Engineer: A glutamine on a strand of the target touches two loops of our starting nanobody at once. The target is a DUF2004 domain-containing protein from Clostridium, possibly just one domain of it.

The target sequence is: MNKSGIIKFLNENELSDIQEIEYKEGLVLRFFYDFDDVELDGAKAYSNEESDYEEESAEWYSEFFLPYLNDTAIDNVTDIVDELNEEFGVETQFISYDIDSSNYSYNEFVAVFFEGDKKIDIDDVMDELGL

The starting nanobody is: DVQLVESGGGLVNPGGSLRLSCAASGRTLSDYVVGWFRQAPGKEREFVVAIERRIILIDAVSLEGRFTISRDNAKNTVYLQINSLRPEDTAVYYCASGPSQPFERSSDEESFDYWGQGTLVTVSS

Co-folded model of the target and the binder:
Amino acid sequence: MNKSGIIKFLNENELSDIQEIEYKEGLVLRFFYDFDDVELDGAKAYSNEESDYEEESAEWYSEFFLPYLNDTAIDNVTDIVDELNEEFGVETQFISYDIDSSNYSYNEFVAVFFEGDKKIDIDDVMDELGL
Amino acid sequence: DVQLVESGGGLVNPGGSLRLSCAASGRTLSDYVVGWFRQAPGKEREFVVAIERRIILIDAVSLEGRFTISRDNAKNTVYLQINSLRPEDTAVYYCASGPSQPFERSSDEESFDYWGQGTLVTVSS
């Protein structure tokens, strides 16, 4: 598995602050998707259009704004990872963390990359690492 | 008293390899973040790589995969393996240790409260 190539690929696709987490098998990486102003403005516009809640109310954040941002990040990371998997001949599973309404400029991810017939479950990885 | 002692520096040919050691007393390194920094002549000190429990913090210097951090908990020692050495790797390499903050996005010099004296690596040109 080309670890340095994978890390460089993620960095070149604007995923930031990449960290390796030691694990018994596969390559486990933690990284961040940073939202730009267009994405943040889009999430606000969507939330105000689709919601009857007052802007920045608890329900506005939890039911519309934060899920929109999380979906945006997941969609983009999925596209990056699909391209990576084809280029490097690996399979990937990842999770995203919930976005905090007090700090929503980014979304945090943990992913496991693995080769061949070795199936690795990201949920097992997270449980074993206590994450 | 916390003390960090680097060793393993020296003169090496381009393309060679070197393993630096950071031995600690007064602090159990497996409970802390331990990082390697380097300072080339006339340049600012830069972060290379760090380890905190099972998390390895990577920076632009270490992206090419030439730098590998590891540890031996029985010896309370952290290592930096440097492969494919280049003249631009010539620098004083510092070991540093700091409090565990396992979910911060990055580490900088402010995260580290104890520093070694440094070990010089010279790659002949």

How does the binder sit around that glutamine?

Analyst: The structures and outcomes here are all computed, with no bench measurement behind them. Numbering runs straight along each chain and follows no antibody scheme. The glutamine is the target's Gln19. The binder's CDR2 loop lies along the target from there to Glu22, while its CDR3 loop reaches Gln19, Arg30 and a patch around Asp17 and Asp34. Each trial is compared with the best design so far, called the reference.

Engineer: The first swap is R54I, in CDR2. Arg54 rests against the target's Ile21, Glu22 and Leu129, and shares a backbone hydrogen bond with Glu22. What happens?

Analyst: Predicted binding is improved, and this becomes the reference. Ile54 keeps the backbone bond and the packing on Ile21 and Glu22, though not on Leu129. Arginine has no salt bridge here, so a compact hydrophobic side chain probably suits the spot beside Ile21 better.

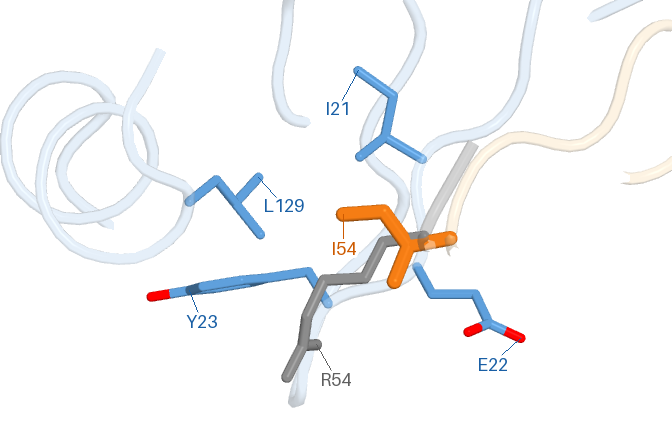
R54I near the target's Ile21, Glu22, Tyr23 and Leu129, with the old side chain gray, the new one orange and target residues blue. Only one of the repeated predictions is pictured each time, with dashes for its possible hydrogen bonds; the text goes by what most predictions agree on, which may be fewer bonds.

Engineer: How about E104A, in CDR3? Glu104 hydrogen-bonds through its backbone to the target's Gln19 and Arg30.

Analyst: Predicted binding is essentially unchanged, so the reference keeps Glu104. Ala104 holds the bond to Arg30 and loses the one to Gln19. In this design the glutamate side chain seems to add little.

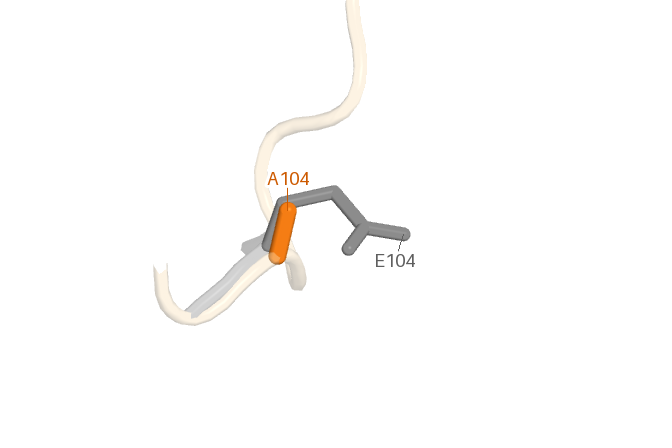
E104A, with no target residue close enough to be drawn.

Engineer: Take I56N with R105N. In CDR2, Ile56 lies against the target's Glu20, and their backbones are hydrogen-bonded. In CDR3, Arg105 forms salt bridges with the target's Asp17 and Asp34, hydrogen-bonds to Ser16 and Gln19, and presses on Asp17 and Phe32.

Analyst: The pair is predicted to bind far more weakly, and is dropped. No reliable placement on the target emerges. Asparagine lacks both isoleucine's hydrophobic bulk and arginine's reach and charge, so either swap could be responsible.

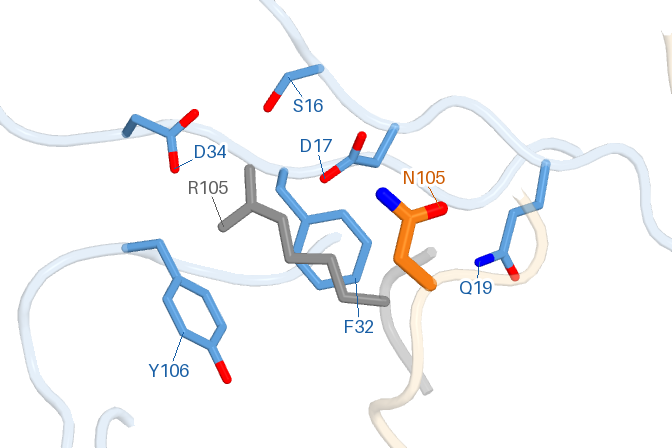
R105N, with the variant laid onto the earlier pose, near the target's Ser16, Asp17, Gln19, Phe32, Asp34 and Tyr106.

Engineer: And R105F alone, replacing the arginine that bridges those two aspartates and touches Phe32?

Analyst: Predicted binding is sharply reduced, and Arg105 stays. The variant has no dependable pose. A ring might pack against Phe32, but it cannot pair with carboxylates or donate side-chain hydrogen bonds, which is likely what this patch needs.

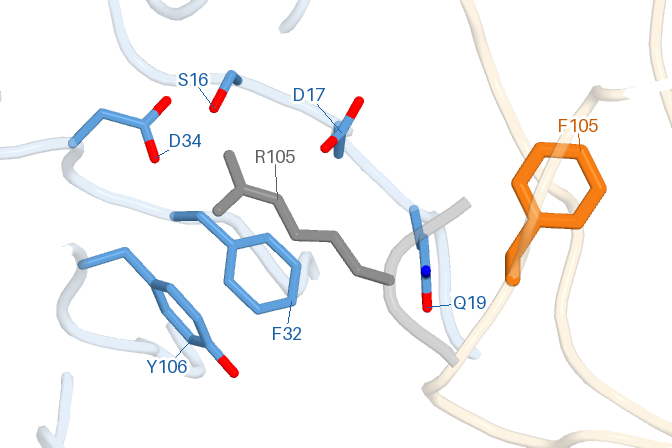
R105F, with the variant laid onto the earlier pose, near the target's Ser16, Asp17, Gln19, Phe32, Asp34 and Tyr106.

Engineer: What of I54L with I55V, both in CDR2? Ile54 contacts the target's Ile21 and Glu22, and Ile55 sits against Gln19.

Analyst: This variant is predicted to bind more weakly, so both isoleucines remain. Leu54 keeps its packing and backbone bond with Glu22 but loses Ile21. Val55 still meets Gln19, and the binder's framework residue Leu63 gains contact with the target's Ile7. Losing Ile21 may be the cost, although the trial cannot separate the two swaps.

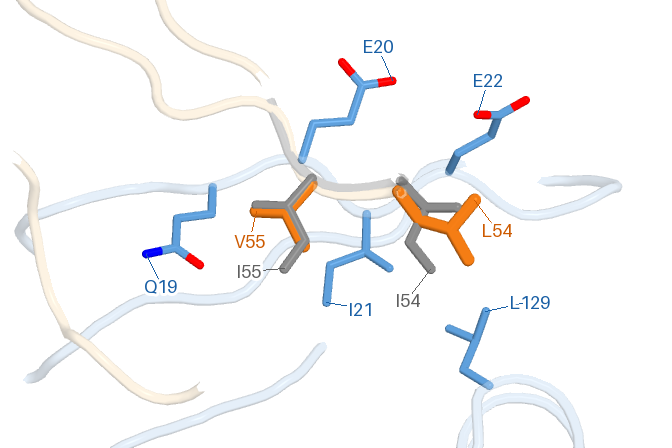
I54L and I55V near the target's Gln19, Glu20, Ile21, Glu22 and Leu129.

Engineer: Suppose the swap is I54G, at that same residue lying on Ile21 and bonded to Glu22.

Analyst: Predicted binding is reduced, and the reference stands. Gly54 makes no lasting contact, even through its backbone, and the binder's Ile56 stops packing on the target's Glu20. The branched side chain probably helps hold this stretch of the loop against the target, whereas glycine lets it flex.

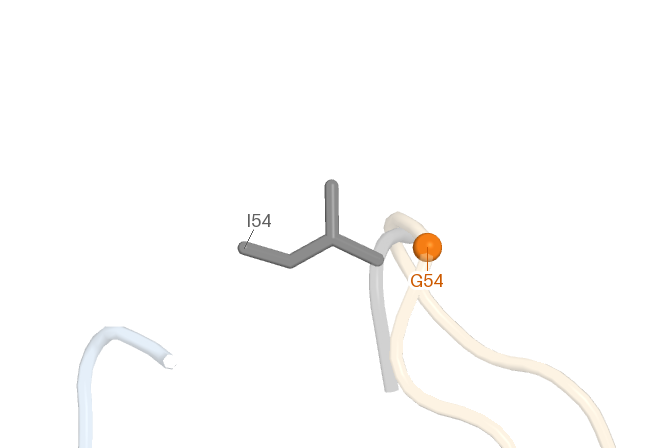
I54G, with the old binder laid onto the new pose and no target residue close enough to be drawn.

Engineer: One trial combines L57Y in CDR2 with F103P in CDR3. Leu57 leans on the target's Gln19, and Phe103 has a backbone hydrogen bond to Arg30. How does it fare?

Analyst: It is predicted to bind more tightly, and both swaps enter the reference. Tyr57 still lies on Gln19, while Pro103 only grazes Arg30, without the bond. A broad ring may cover the glutamine better, or proline may stiffen CDR3 in a useful shape. Neither swap can be credited alone.

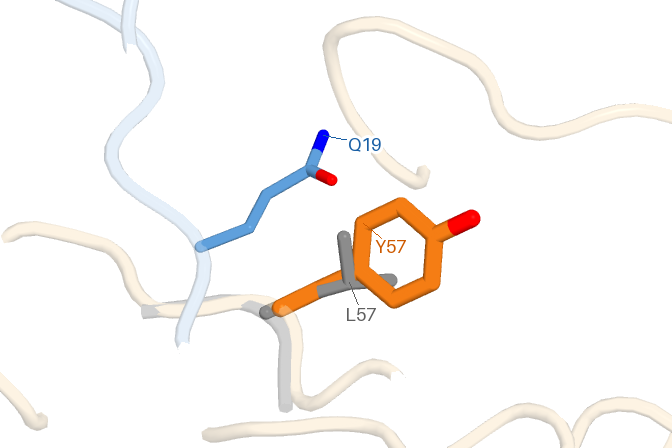
L57Y beside the target's Gln19.

Engineer: What does E52D do? Glu52 is in CDR2 and has no consistent contact with the target.

Analyst: It leaves predicted binding about the same and is not carried forward. Asp52 makes no steady contact either, which may be why shortening the side chain matters little. Elsewhere, the binder's Val61 picks up the target's Asn11, and Arg105 loses a contact it has with the target's Tyr106 in this reference.

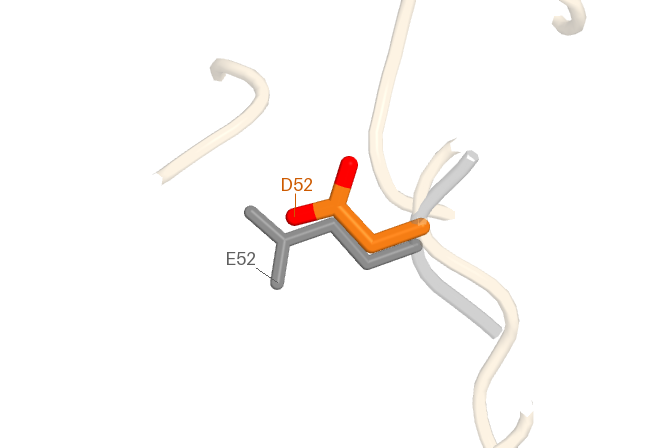
E52D, with no target residue close enough to be drawn.

Engineer: R105F comes up again on this reference, where Arg105 touches Tyr106 as well as its earlier partners. What is the result?

Analyst: The variant is predicted to bind much more weakly and is set aside. Once more it cannot be placed with confidence. Even with two aromatic neighbors available on the target, a ring apparently cannot make up for the salt bridges and hydrogen bonds.

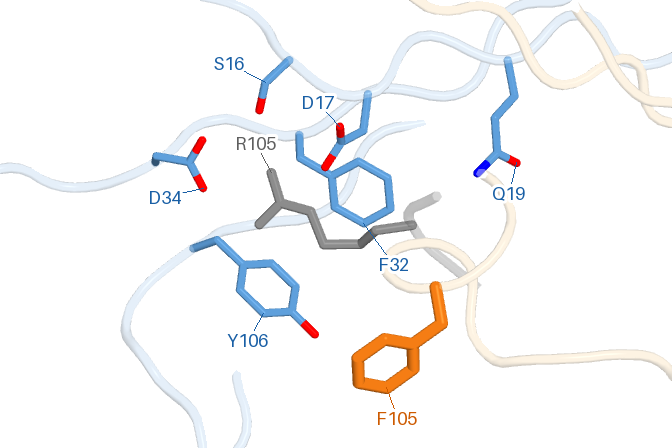
R105F, with the variant laid onto the earlier pose, among the target's Ser16, Asp17, Gln19, Phe32, Asp34 and Tyr106.

Engineer: Consider Y57H, where the binder's tyrosine rests on the target's Gln19.

Analyst: Predicted binding is greatly reduced, so Tyr57 is kept. His57 forms a hydrogen bond to Gln19 in place of the packing. Covering the glutamine seems to be worth more than bonding to it, perhaps because a new polar contact has to pay for displacing water.

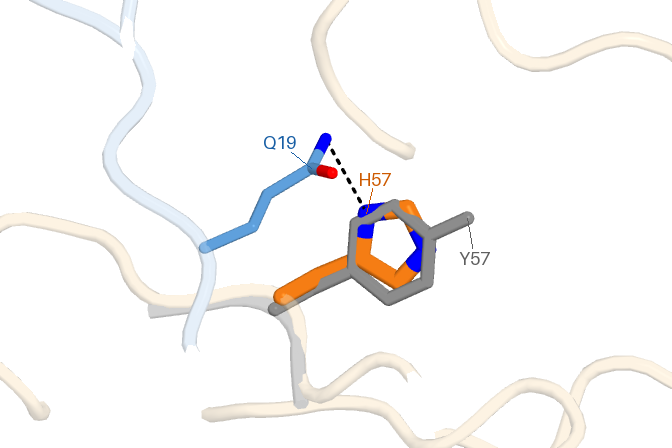
Y57H beside the target's Gln19.

Engineer: What about E104A now that Pro103 is next door and Tyr57 is in place? Glu104 still has its backbone bonds to the target's Gln19 and Arg30.

Analyst: This time predicted binding is reduced, and Glu104 stays. Alanine again keeps only the Arg30 bond, so the contacts do not explain the different outcome. A swap that looks neutral in one design can carry a cost in another.

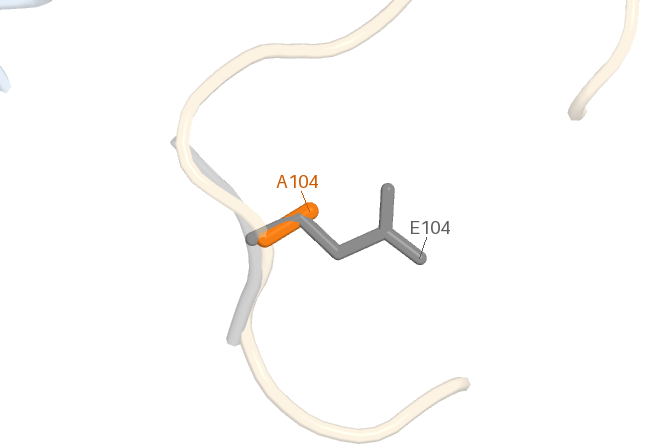
E104A, with no target residue near enough to appear.

Engineer: Then there is I55L with I58V, in CDR2. Ile55 packs against the target's Gln19, and Ile58 lightly brushes Ile7, Ile18 and Glu20.

Analyst: Together they are predicted to bind far more weakly, and neither is kept. Leu55 contacts Ile21 instead of Gln19, and Val58 just skims Ile18. Leucine branches farther from the backbone than isoleucine, which may redirect it away from the glutamine, but the shorter valine could also contribute.

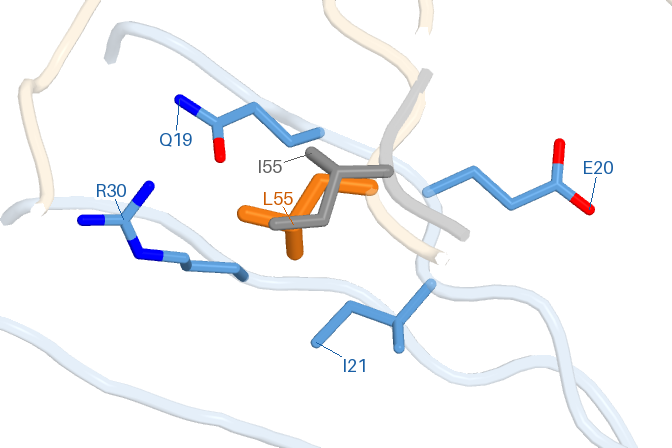
I55L near the target's Gln19, Glu20, Ile21 and Arg30.

Engineer: And R105G, at the CDR3 arginine that meets the target's Ser16, Asp17, Gln19, Phe32, Asp34 and Tyr106?

Analyst: Predicted binding is heavily reduced, leaving the reference as it is. No convincing pose is found. Glycine cannot crowd the site, so this suggests that the phenylalanine result is more than a matter of bulk: the arginine's own interactions appear to be needed.

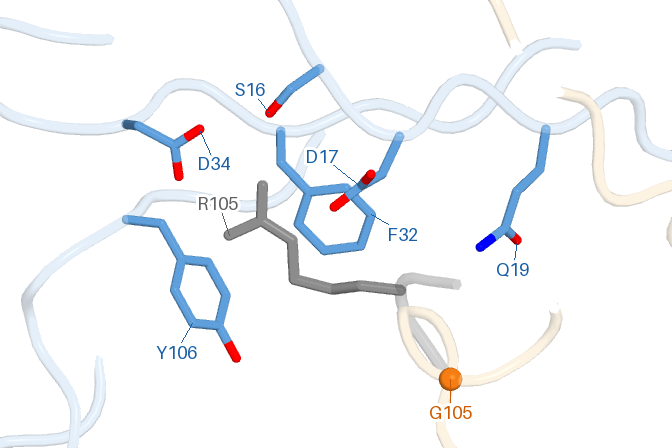
R105G, with the variant laid onto the earlier pose, near the target's Ser16, Asp17, Gln19, Phe32, Asp34 and Tyr106.

Engineer: How does I55P fare, given that Ile55 sits on the target's Gln19?

Analyst: It is predicted to bind much more weakly, and Ile55 remains. The variant's position on the target is uncertain. Both neighbors of this residue normally bond backbone to backbone with the target, and proline's constrained ring may bend the loop out of that alignment.

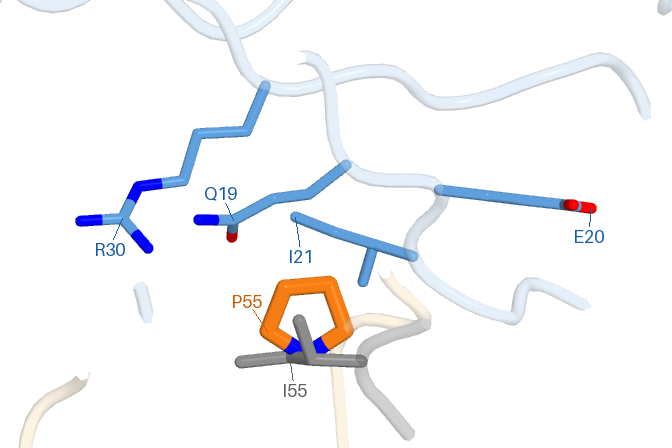
I55P, with the variant laid onto the earlier pose, near the target's Gln19, Glu20, Ile21 and Arg30.

Engineer: What if Y57F comes with R105G? Tyr57 covers the target's Gln19, and Arg105 has its network around Asp17 and Asp34.

Analyst: Predicted binding is reduced by a wide margin, and both swaps are discarded. Phe57 still lies on Gln19, but the binder shifts, Gly105 has no stable contact, and Glu104 loses both backbone bonds. Since R105G alone causes a large drop, this says little about the tyrosine's hydroxyl.

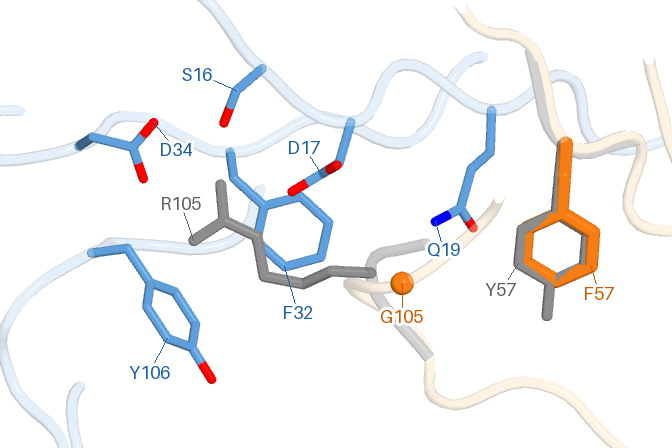
R105G and Y57F near the target's Ser16, Asp17, Gln19, Phe32, Asp34 and Tyr106.

Engineer: Take I54S with I56F. In this reference, Ile54 touches the target's Ile21, Glu22 and Leu129, Ile56 touches Glu20, and each has its backbone bond.

Analyst: The variant is predicted to bind far more weakly and is not taken forward. It has no trustworthy pose. Serine gives up hydrophobic surface and phenylalanine may be too bulky beside Glu20, but their effects cannot be told apart.

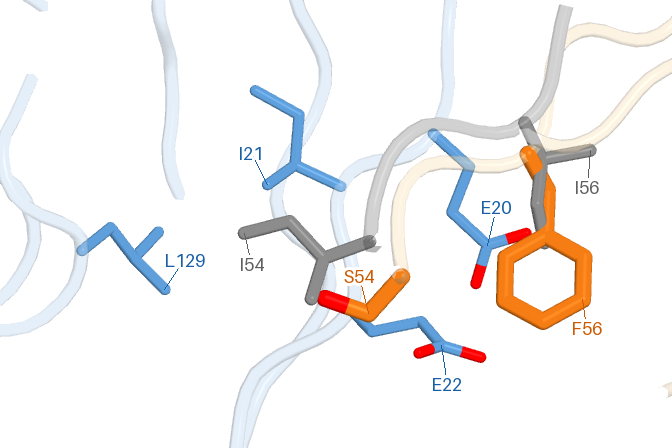
I54S and I56F, with the variant laid onto the earlier pose, near the target's Glu20, Ile21, Glu22 and Leu129.

Engineer: What about R53G, in CDR2? Arg53 makes only glancing contact with the target's Glu22.

Analyst: Predicted binding is improved, and Gly53 joins the reference. It too hardly touches Glu22, so that contact offers no explanation. Glycine may let the loop turn more comfortably: in this design the binder's Ile58 has a backbone hydrogen bond with the target's Ile18.

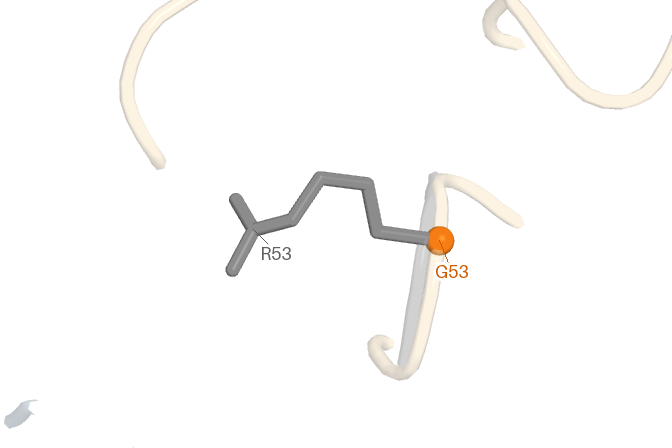
R53G, with no target residue close enough to be drawn.

Engineer: Which design comes out best overall?

Analyst: The one carrying R53G, R54I, L57Y and F103P. It is predicted to bind far more tightly than the start, and its interface is modelled with confidence.

Its sequence is: DVQLVESGGGLVNPGGSLRLSCAASGRTLSDYVVGWFRQAPGKEREFVVAIEGIIIYIDAVSLEGRFTISRDNAKNTVYLQINSLRPEDTAVYYCASGPSQPPERSSDEESFDYWGQGTLVTVSS

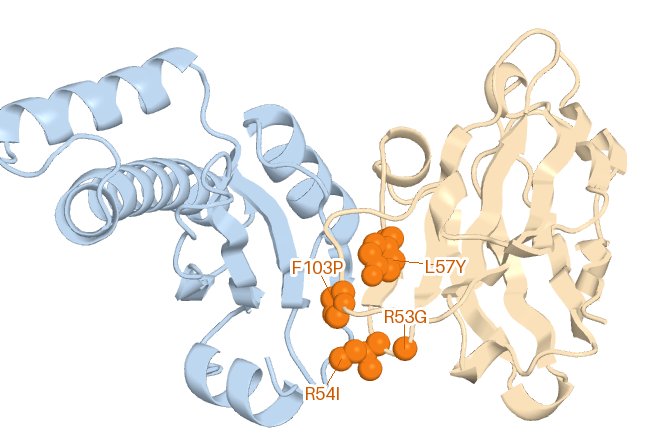
The whole final complex, with the target pale blue, the binder pale orange and side chains that differ from the start as orange spheres.

Engineer: So what does this target want from a binder?

Analyst: The predictions favor two anchors. One is an arginine at binder position 105, long and positive enough to bridge the target's Asp17 and Asp34 while bonding to Ser16 and lying against Phe32 and Tyr106. Every variant without it is predicted to bind far more weakly. Beside it, glutamate is the safer choice at 104, with backbone bonds to the target's Gln19 and Arg30.

The other anchor is CDR2 running along the target like an extra strand, with binder positions 54, 56 and 58 bonded to the backbones of Glu22, Glu20 and Ile18. The predictions favor isoleucine at 54, a tyrosine at 57 covering Gln19, and glycine just before the stretch, at 53. Proline at 103 is supported only together with that tyrosine. The isoleucines at 55, 56 and 58 look best left alone, although 56 and 58 are only ever changed in paired swaps. In the framework, Leu63 adds contact with the target's helix at Ile7 and Asn11.

The predictions argue against glycine at 54, proline at 55, histidine at 57, and giving up the arginine at 105.